# Designing a minibinder against an Actinomycetota cupin protein

A tryptophan on a loop of the target, a cupin domain-containing protein from Actinomycetota, is the landmark of this binding site. The starting design, an 86-residue helical minibinder, gathers hydrophobic side chains around its broad indole ring and extends across neighbouring loops and strands.

Target sequence, possibly one domain of the protein: MHVSKADVPPTLPGFAARAVGDLPTLWEGFAKLVGVGLDITAFGVNIMDLPPDYATTPHDESETGQQELYVALRGAGAVVIDGERHRLDGEHLVAVDAGTGRVLSSGPEGLRVLCIGGVPGGVYERPAWTSDA

Starting binder: QEFSEEDLTEEEIKLLQEMAQDFEKIKKDPEKLNDYVKNLSFEGIQVLQKFAIKISKEHSGSISEAEFYYVLLQLIDALDKFIFKK

Here is the predicted structure of the unmutated complex.
């Protein structure tokens, strides 16, 4: 799945707006490519739809240097850090520094999570794998 | 003893074996690797993540000697670069 340059308007009128359902996706909608779909070049942003009672692999962002903010858009779960659960839902936010290992975990209703990343004081560059074929 | 997450089902193990075989054929070609990872089924990434969690808890630096485990670890590393990087 590739986003071609021909699908992006050559000159934007200062905004982009799309329904989540119209975003490019990977893995049958598990990952929704917000930054690609809205042509955001200032920071990284994707949506992940975690099924009920799911956990990601542990990871950190040491390679990118990205600080991340997690925002629950639907459902609830947690960000697990050093074995401790930090609630993530409509009233609770979690931010994680690049070097901190974390797991995203969803509750019994699943979790749609917005993941925003940026390098403190740095310039954002979109991942190479998002380029056209 | 301190044990365990969900065990992999026979179907999940078969899927992992197929993925390891497919990945092995293309892992040295960056464009084919990119396409392979982008086109994994959702079921495939769930099983890979389940496998990664299981081995990270059972093997603190010591991995099973089965050849397909090494191939799967390489595939998991490639997948992580797509799932978490934004």
């Amino acid at each position: 799945m590739h986003v071609s340059k021909a699908d992006v308007p050559p000159t934007l009128p200062g905004f982009a707006a799309r329904a989540v359902g119209d975003l490019p996706t990977l893995w049958e909608g598990f990952a929704k490519l917000v930054g690609v779909g809205l042509d955001i070049t200032a920071f990284g942003v994707n949506i992940m739809d975690l099924p009920p009672d799911y956990a990601t692999t542990p990871h950190d962002e040491s390679e990118t240097g990205q600080q991340e903010l997690y925002v629950a858009l639907r459902g609830a779960g947690a960000v697990v850090i050093d074995g401790e659960r930090h609630r993530l839902d409509g009233e609770h936010l979690v931010a994680v520094d690049a070097g901190t290992g974390r797991v995203l975990s969803s509750g019994p209703e699943g979790l749609r999570v917005l993941c925003i990343g940026g390098v403190p004081g740095g310039v954002y560059e979109r991942p190479a794998w998002t380029s056209d074929a | 003893q301190e044990f365990s997450e969900e065990d992999l089902t026979e179907e999940e193990i078969k899927l992992l074996q197929e993925m390891a075989q497919d990945f092995e054929k293309i892992k040295k070609d960056p464009e084919k690797l990119n396409d392979y990872v982008k086109n994994l089924s959702f079921e495939g990434i769930q099983v890979l993540q389940k496998f990664a969690i299981k081995i990270s808890k059972e093997h603190s630096g010591s991995i099973s000697e089965a050849e397909f485990y090494y191939v799967l670890l390489q595939l998991i590393d490639a997948l992580d670069k797509f799932i978490f990087k934004k």

All structures here are computed, and every verdict on binding comes from assessing those modelled interfaces, without any measurement. Each candidate is compared with the parent sequence, meaning the best design so far. Replacements are always in the binder.

## The binder's tail and central helices

What does Lys86Asn do at the binder's C-terminus?

Prediction: Binding is reduced. In the parent sequence, Lys86 lies against the target's Gly44, Cys115 and Ile116, forms a salt bridge with Glu68 and hydrogen-bonds to Tyr124 through its backbone. With asparagine, the model cannot place the binder reliably. The shorter, neutral side chain probably lacks both the reach and the charge to anchor the tail.

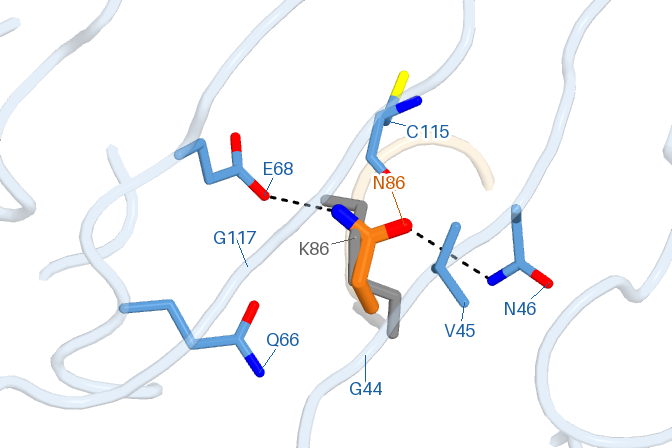
Lys86Asn near target Gly44, Glu68 and Cys115, with the old side chain gray, the new one orange and target residues blue. These views use one predicted model apiece and draw its polar contacts as dashes; some don't hold up in repeat predictions, and the text doesn't count them.

How does Leu40Met, in the loop between binder helices 2 and 3, fare?

Prediction: The replacement is tolerated, with about the same modelled binding. Leucine and methionine both only graze the target's Trp27, and both are sizeable and hydrophobic. Binder Phe42 trades contact with target Glu28 for Tyr54, and binder Leu79 leaves Trp27, with no net benefit. The parent sequence stays.

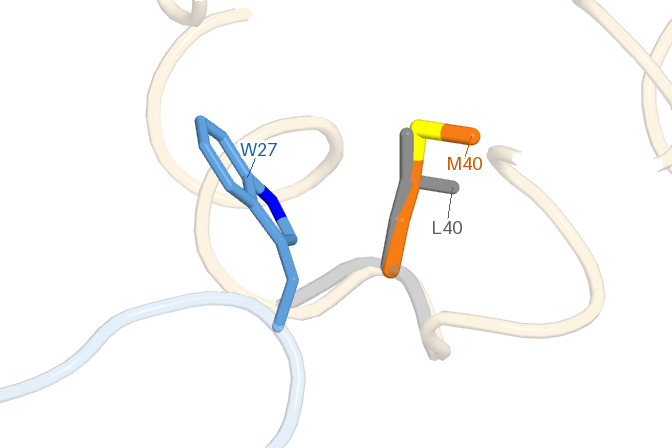
Leu40Met beside target Trp27.

What follows from Ile45Leu/Gln46Thr in binder helix 3?

Prediction: The modelled interface improves. Leu45 rests on the target's Trp27 and Phe30, as isoleucine did. Thr46 keeps glutamine's contact with target Tyr54 and adds a hydrogen bond to it. Binder Phe42 also reaches Tyr54 and Gln49 bonds to the backbone of target Thr57, although Leu79 loses Trp27. A short hydroxyl side chain may suit the tyrosine, but neither replacement is tested alone, so they share the credit. This candidate becomes the parent sequence.

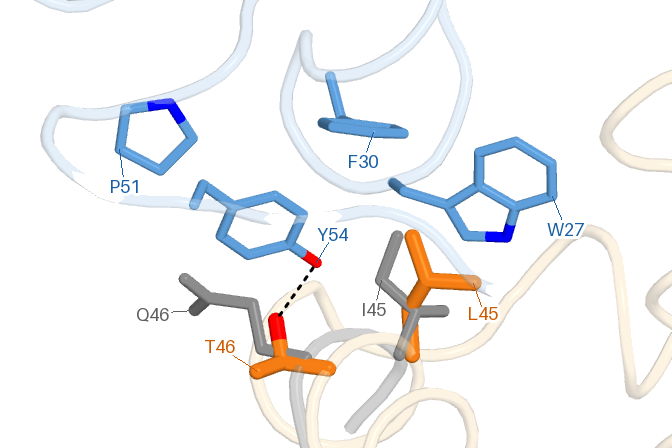
Ile45Leu/Gln46Thr with target Trp27, Phe30, Pro51 and Tyr54.

What is the effect of Val37Ala in binder helix 2?

Prediction: Binding is essentially unchanged. Residue 37 hydrogen-bonds to the target's Trp27 through its backbone, which alanine does as readily as valine. The extra side-chain bulk seems to contribute little, and the parent sequence keeps valine.

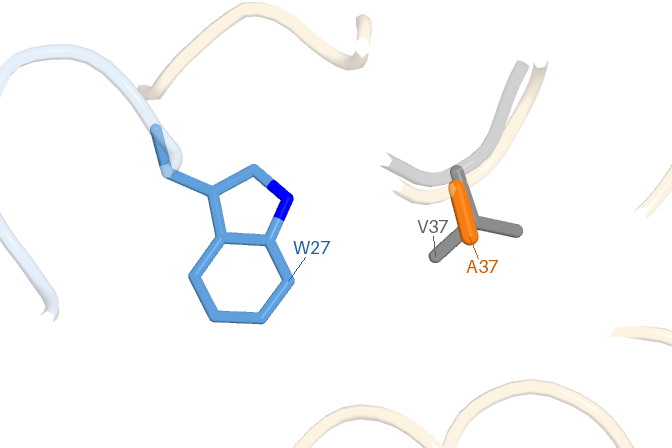
Val37Ala next to target Trp27.

## The chain ends and the aromatic contacts

How does Glu2Phe, in the binder's N-terminal loop, affect the complex?

Prediction: The effect on modelled binding is negative. Glu2 only brushes the target's Arg85, whereas phenylalanine settles against Ala55. The contacts do not readily explain the decline, though losing a negative charge near the arginine may contribute. An added hydrophobic contact does not guarantee a better design.

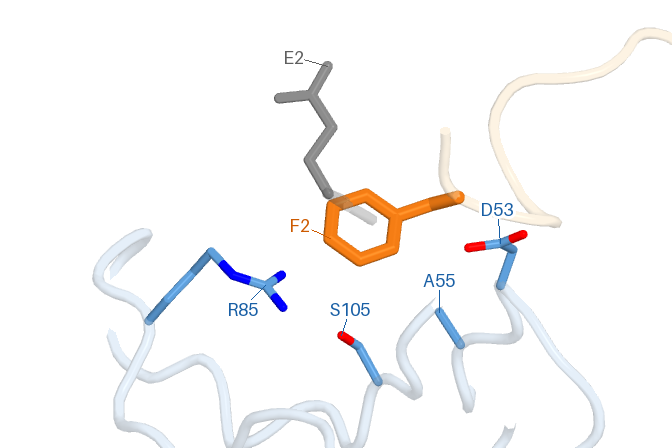
Glu2Phe near target Asp53, Ala55, Arg85 and Ser105, with the old binder laid onto the new pose.

What happens with Lys86Ser at the end of the binder's tail?

Prediction: This candidate is less likely to bind, by the model. Lysine's contacts with target Gly44, Cys115 and Ile116 and its salt bridge to Glu68 give way to an uncertain placement of the binder. Serine, like asparagine, is short and uncharged, which strengthens the inference that this site needs a long, positive side chain.

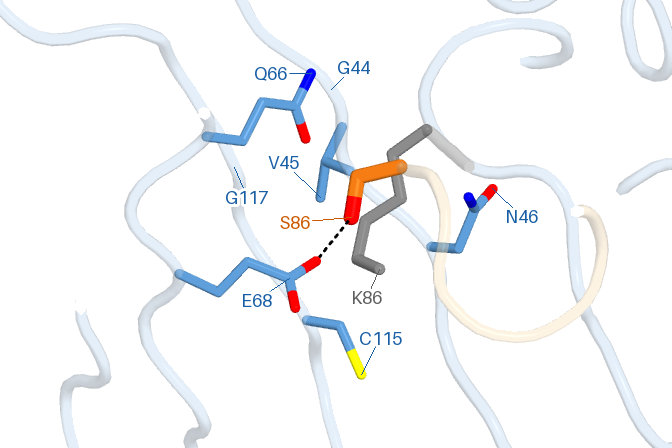
Lys86Ser among target Gly44, Asn46, Glu68 and Cys115.

What comes of Ile53Leu/Phe84Asn, in binder helix 3 and the tail?

Prediction: The pair is severely damaging to modelled binding. Ile53 only skims the target's Thr56, Thr57 and Pro58, while Phe84 sits against Thr56 and His59. The candidate has no dependable pose. Exchanging an aromatic ring for a small polar amide is the more drastic change and the likelier cause, but the two effects are not separated.

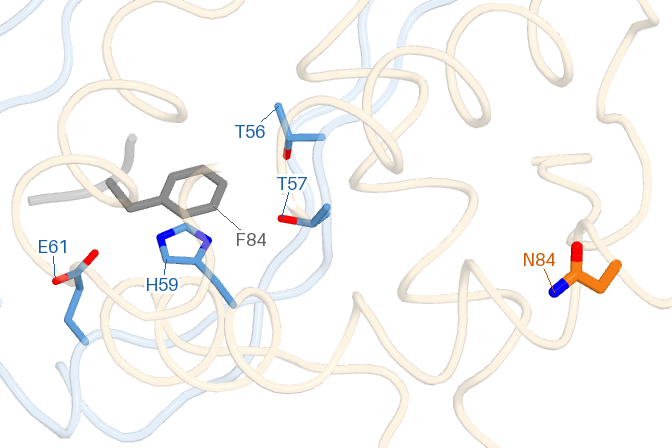
Phe84Asn near target Thr56, Thr57, His59 and Glu61, with the variant laid onto the earlier design's pose.

How does Phe42Trp/Phe84Ser, again in helix 3 and the tail, compare?

Prediction: The modelled interface deteriorates sharply. Binder Phe42 normally nestles among target Glu28, Phe30, Pro51 and Tyr54, and Phe84 covers Thr56 and His59. No convincing arrangement emerges for the candidate. Tryptophan may crowd the first site and serine may leave the second unfilled, and either could be responsible.

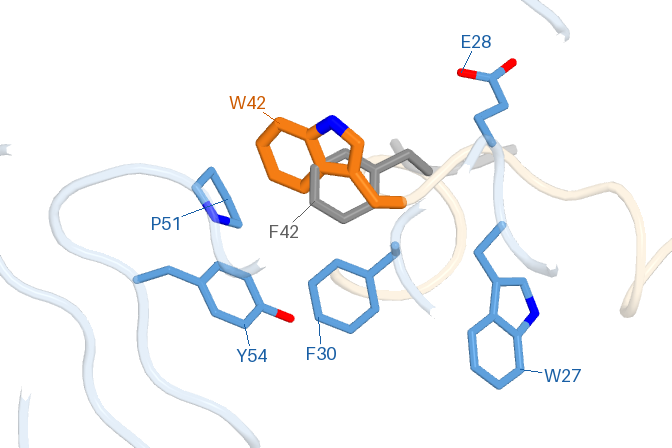
Phe42Trp with target Trp27, Glu28, Phe30, Pro51 and Tyr54.

What does Leu40Thr do in the loop before binder helix 3?

Prediction: Binding is greatly reduced. Leu40 has only a glancing contact with target Trp27, yet with threonine the model finds no settled pose. That contact hardly explains so large a loss. Since methionine is tolerated, a longer hydrophobic side chain may be needed to hold the binder's own helices in position, a role that short, polar threonine would fill poorly.

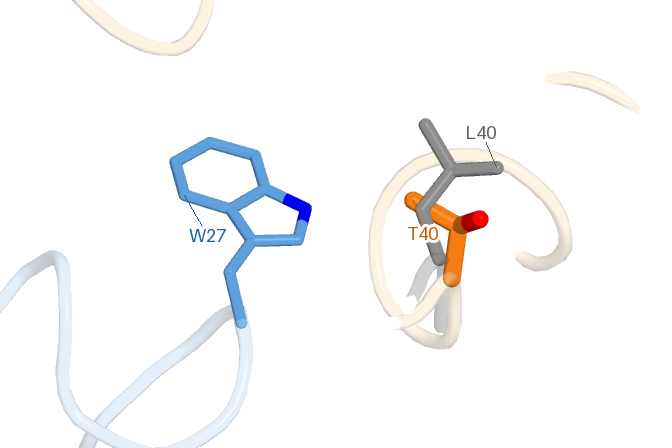
Leu40Thr beside target Trp27.

What is the result of Asn39Leu/Phe42Trp, in binder helices 2 and 3?

Prediction: The candidate is far less likely to bind, by the model. Asn39 has no persistent target contact, whereas Phe42 meets target Glu28, Phe30, Pro51 and Tyr54. The binder's placement again becomes uncertain. Trp42 now appears in a second strongly unfavourable pair, which suggests that it is too bulky, although Leu39 could also disturb the binder.

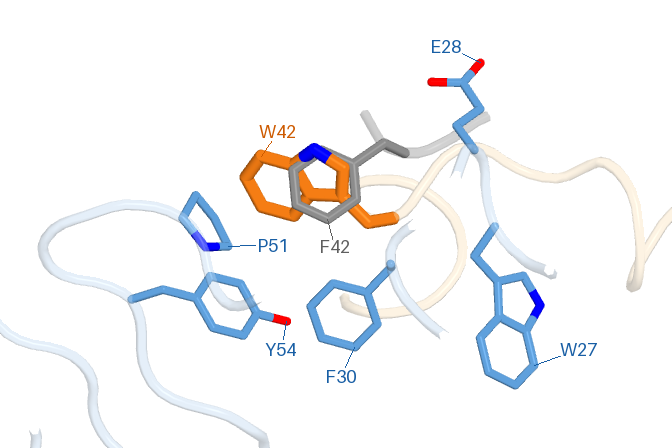
Phe42Trp among target Trp27, Glu28, Phe30, Pro51 and Tyr54.

## The loops at either end of the binder

How does Ser4Tyr, near the binder's N-terminus, fare?

Prediction: Binding is greatly improved. Serine makes no lasting contact, but tyrosine lies against the target's Tyr54 and Ala55 and hydrogen-bonds to the Ala55 backbone. Neighbouring binder Phe3 gains contacts with target Val80 and Ser105, and Phe42 gains a backbone hydrogen bond to Glu28. Tyrosine offers both a flat surface and a polar group, and it appears to fasten a loose end onto the target. This candidate is the new parent sequence.

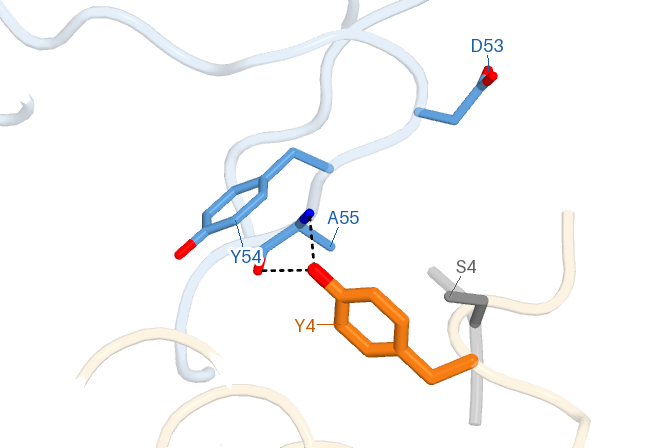
Ser4Tyr with target Asp53, Tyr54 and Ala55.

What follows from Lys85Gln in the binder's tail?

Prediction: The replacement is damaging to modelled binding. Glutamine touches the target's Thr64 just as lysine does, and binder Gln49 gains contact with Tyr54, but Lys86 slips away from Ile116. With target Glu61 nearby, the lost positive charge may matter even though Lys85 forms no salt bridge.

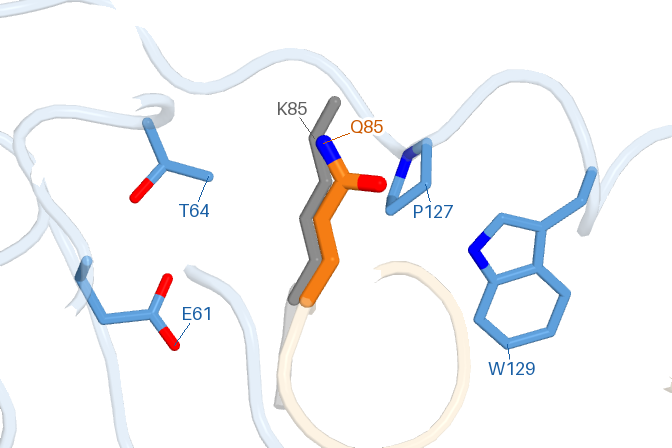
Lys85Gln near target Glu61, Thr64, Pro127 and Trp129.

What happens with Phe42Tyr/Phe84His, in helix 3 and the tail?

Prediction: The effect on modelled binding is strongly negative. In the parent sequence, Phe42 contacts target Glu28, Phe30, Pro51 and Tyr54, while Phe84 meets Met48, Thr56, Thr57 and His59. Both replacements retain a ring, yet no reliable pose results. Added polarity may be unwelcome at one or both sites, and the pair cannot show which.

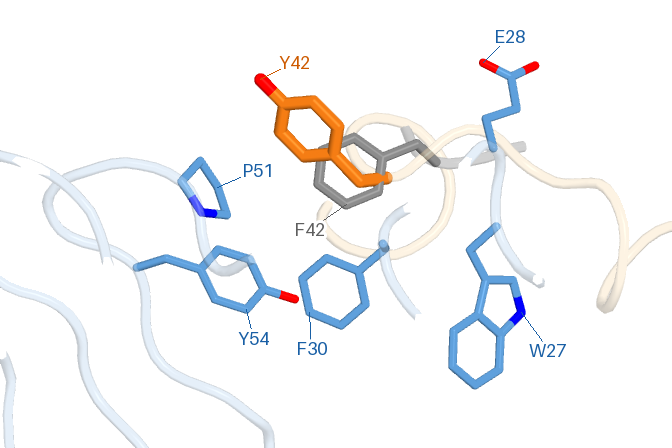
Phe42Tyr with target Trp27, Glu28, Phe30, Pro51 and Tyr54.

What is the effect of Glu2Ser in the N-terminal loop?

Prediction: Binding is reduced. Neither glutamate nor serine holds a steady target contact here, but binder Phe3 shifts from target Val80 and Ser105 to Tyr54. Since both a large and a small neutral replacement are unfavourable, glutamate may help indirectly, through its charge or by orienting the loop.

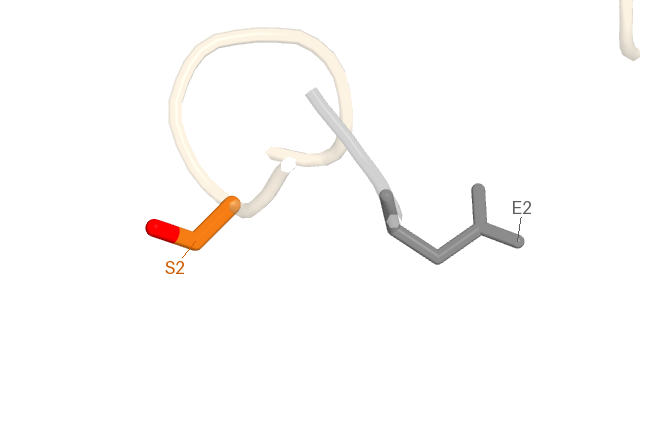
Glu2Ser, with the old binder laid onto the new pose and no target residue close enough to be drawn.

How does Ile83Ala, just after binder helix 5, compare?

Prediction: The modelled interface deteriorates greatly. Alanine still touches the target's Trp27, but a methyl group covers much less of the ring than isoleucine can. Binder Ala52 loses target Thr57, and Ile53 loses Ala55 and Pro58. New contacts from binder Lys81 to Glu63 and from the Phe82 backbone to Trp129 do not compensate. Isoleucine's bulk probably helps seat the whole binder.

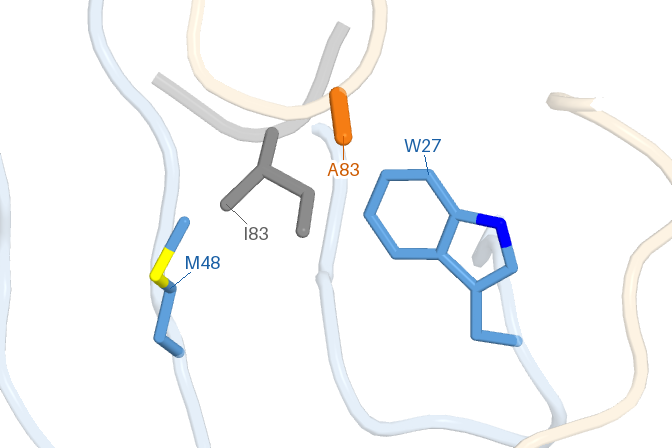
Ile83Ala beside target Trp27 and Met48.

## Helix 5 and the terminal lysines

What does Phe82Ile do in binder helix 5?

Prediction: The replacement is advantageous for modelled binding. Isoleucine keeps phenylalanine's contacts with the target's Trp27 and Trp129. The backbone of binder Lys85 gains a hydrogen bond to Asn46, and a close approach between binder Asp77 and target Glu63, both negative, disappears. Binder Gln49 and Ile53 give up Thr56 and Pro58, respectively. The more compact side chain may let the tail settle better, and this candidate becomes the parent sequence.

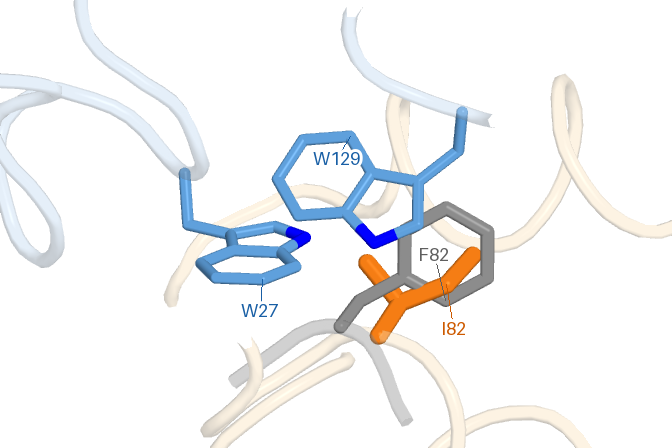
Phe82Ile with target Trp27 and Trp129.

What comes of Glu2Ser/Lys86Asn, at opposite ends of the binder?

Prediction: The candidate is less likely to bind, by the model. Position 2 stays out of steady contact, while binder Phe3 trades target Ala55 and Ser105 for Tyr54. Asn86 keeps Gly44, Cys115 and the backbone bond to Tyr124, and hydrogen-bonds to Asn46 and Glu68. However, lysine's salt bridges to Glu61 and Glu68 vanish, and Lys85 leaves Thr64. Each replacement is unfavourable alone in an earlier parent sequence, so both may contribute.

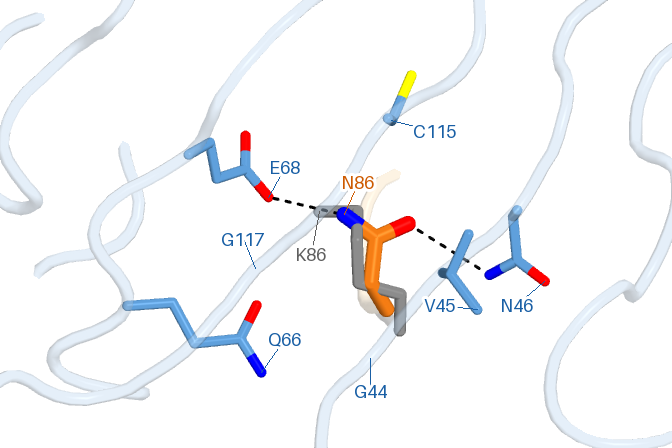
Lys86Asn near target Gly44, Asn46, Glu68 and Cys115.

How does Lys86Asn alone fare in the current parent sequence?

Prediction: Binding is reduced. Unlike in the starting design, asparagine now has a defined position, hydrogen-bonding to target Asn46 and Glu68. It still forfeits both salt bridges, the backbone bond to Gln66 and contact with Val45 and Ile116. Binder Phe3 also loses Ser105, and Phe42 its backbone bond to Glu28. Neutral hydrogen bonds seem a poor substitute for charge pairing in this acidic pocket.

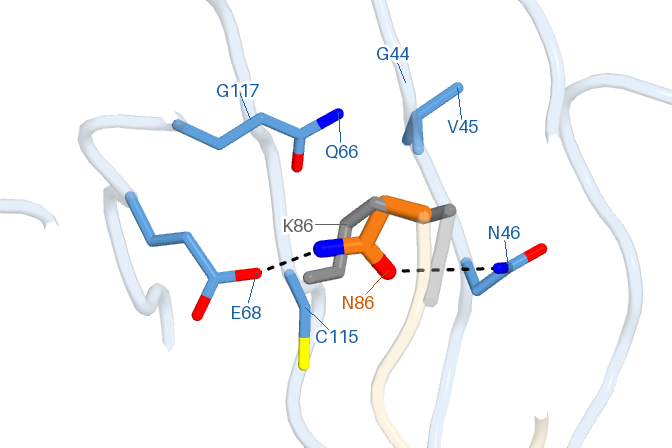
Lys86Asn among target Val45, Asn46, Gln66 and Glu68.

What is the result of Glu2Ser/Lys85Gln, in the two terminal loops?

Prediction: The effect on modelled binding is strongly negative. Gln85 retains target Thr64 and Pro127 and hydrogen-bonds to Trp129, but the backbone bond to Asn46 is gone. Residue 2 still has no steady contact. Binder Phe3 loses Ala55 and Ser105, and Tyr4 gains Tyr54 while losing its bond to the Ala55 backbone. Loosening both ends together may account for the size of the decline.

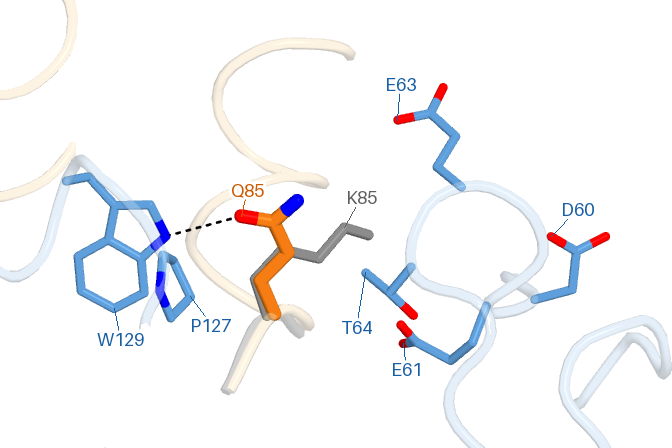
Lys85Gln near target Asp60, Glu61, Glu63, Thr64, Pro127 and Trp129.

## What this target wants from a binder

The best design carries Ser4Tyr/Ile45Leu/Gln46Thr/Phe82Ile. Its interface is modelled with confidence, and its predicted binding is far better than that of the starting design.

Final binder: QEFYEEDLTEEEIKLLQEMAQDFEKIKKDPEKLNDYVKNLSFEGLTVLQKFAIKISKEHSGSISEAEFYYVLLQLIDALDKIIFKK

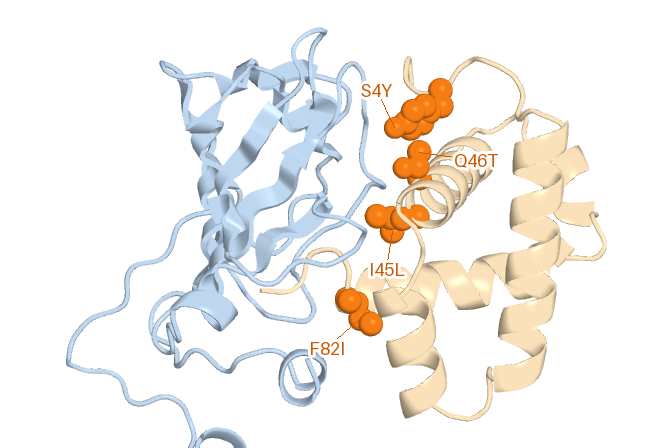
The whole final complex, with the target pale blue, the binder pale orange and side chains that differ from the start as orange spheres.

The predictions favor hydrophobic side chains of well-matched size around the target's Trp27, Phe30 and Trp129: binder Phe42, Leu45, Ile82 and Ile83, with Lys38 lying against Leu26 and Trp129. Target Tyr54 takes hydrogen bonds from binder Thr46 and Gln49, though Leu45 and Thr46 are supported only as a pair. Position 37 works through its backbone and accepts alanine or valine.

The model also favors securing both ends of the binder. Phe3 and Tyr4 supply aromatic surface around target Ala55, Phe84 covers Met48, Thr56 and His59, and Lys85 and Lys86 bring positive charge to an acidic region, where Lys86 pairs with Glu61 and Glu68.

The predictions argue against neutralizing either terminal lysine, shrinking Ile83, replacing Glu2, or putting a short polar residue at position 40, even though those last two positions scarcely touch the target. Both Phe42 and Phe84 are best retained, with the caution that their replacements appear only in pairs.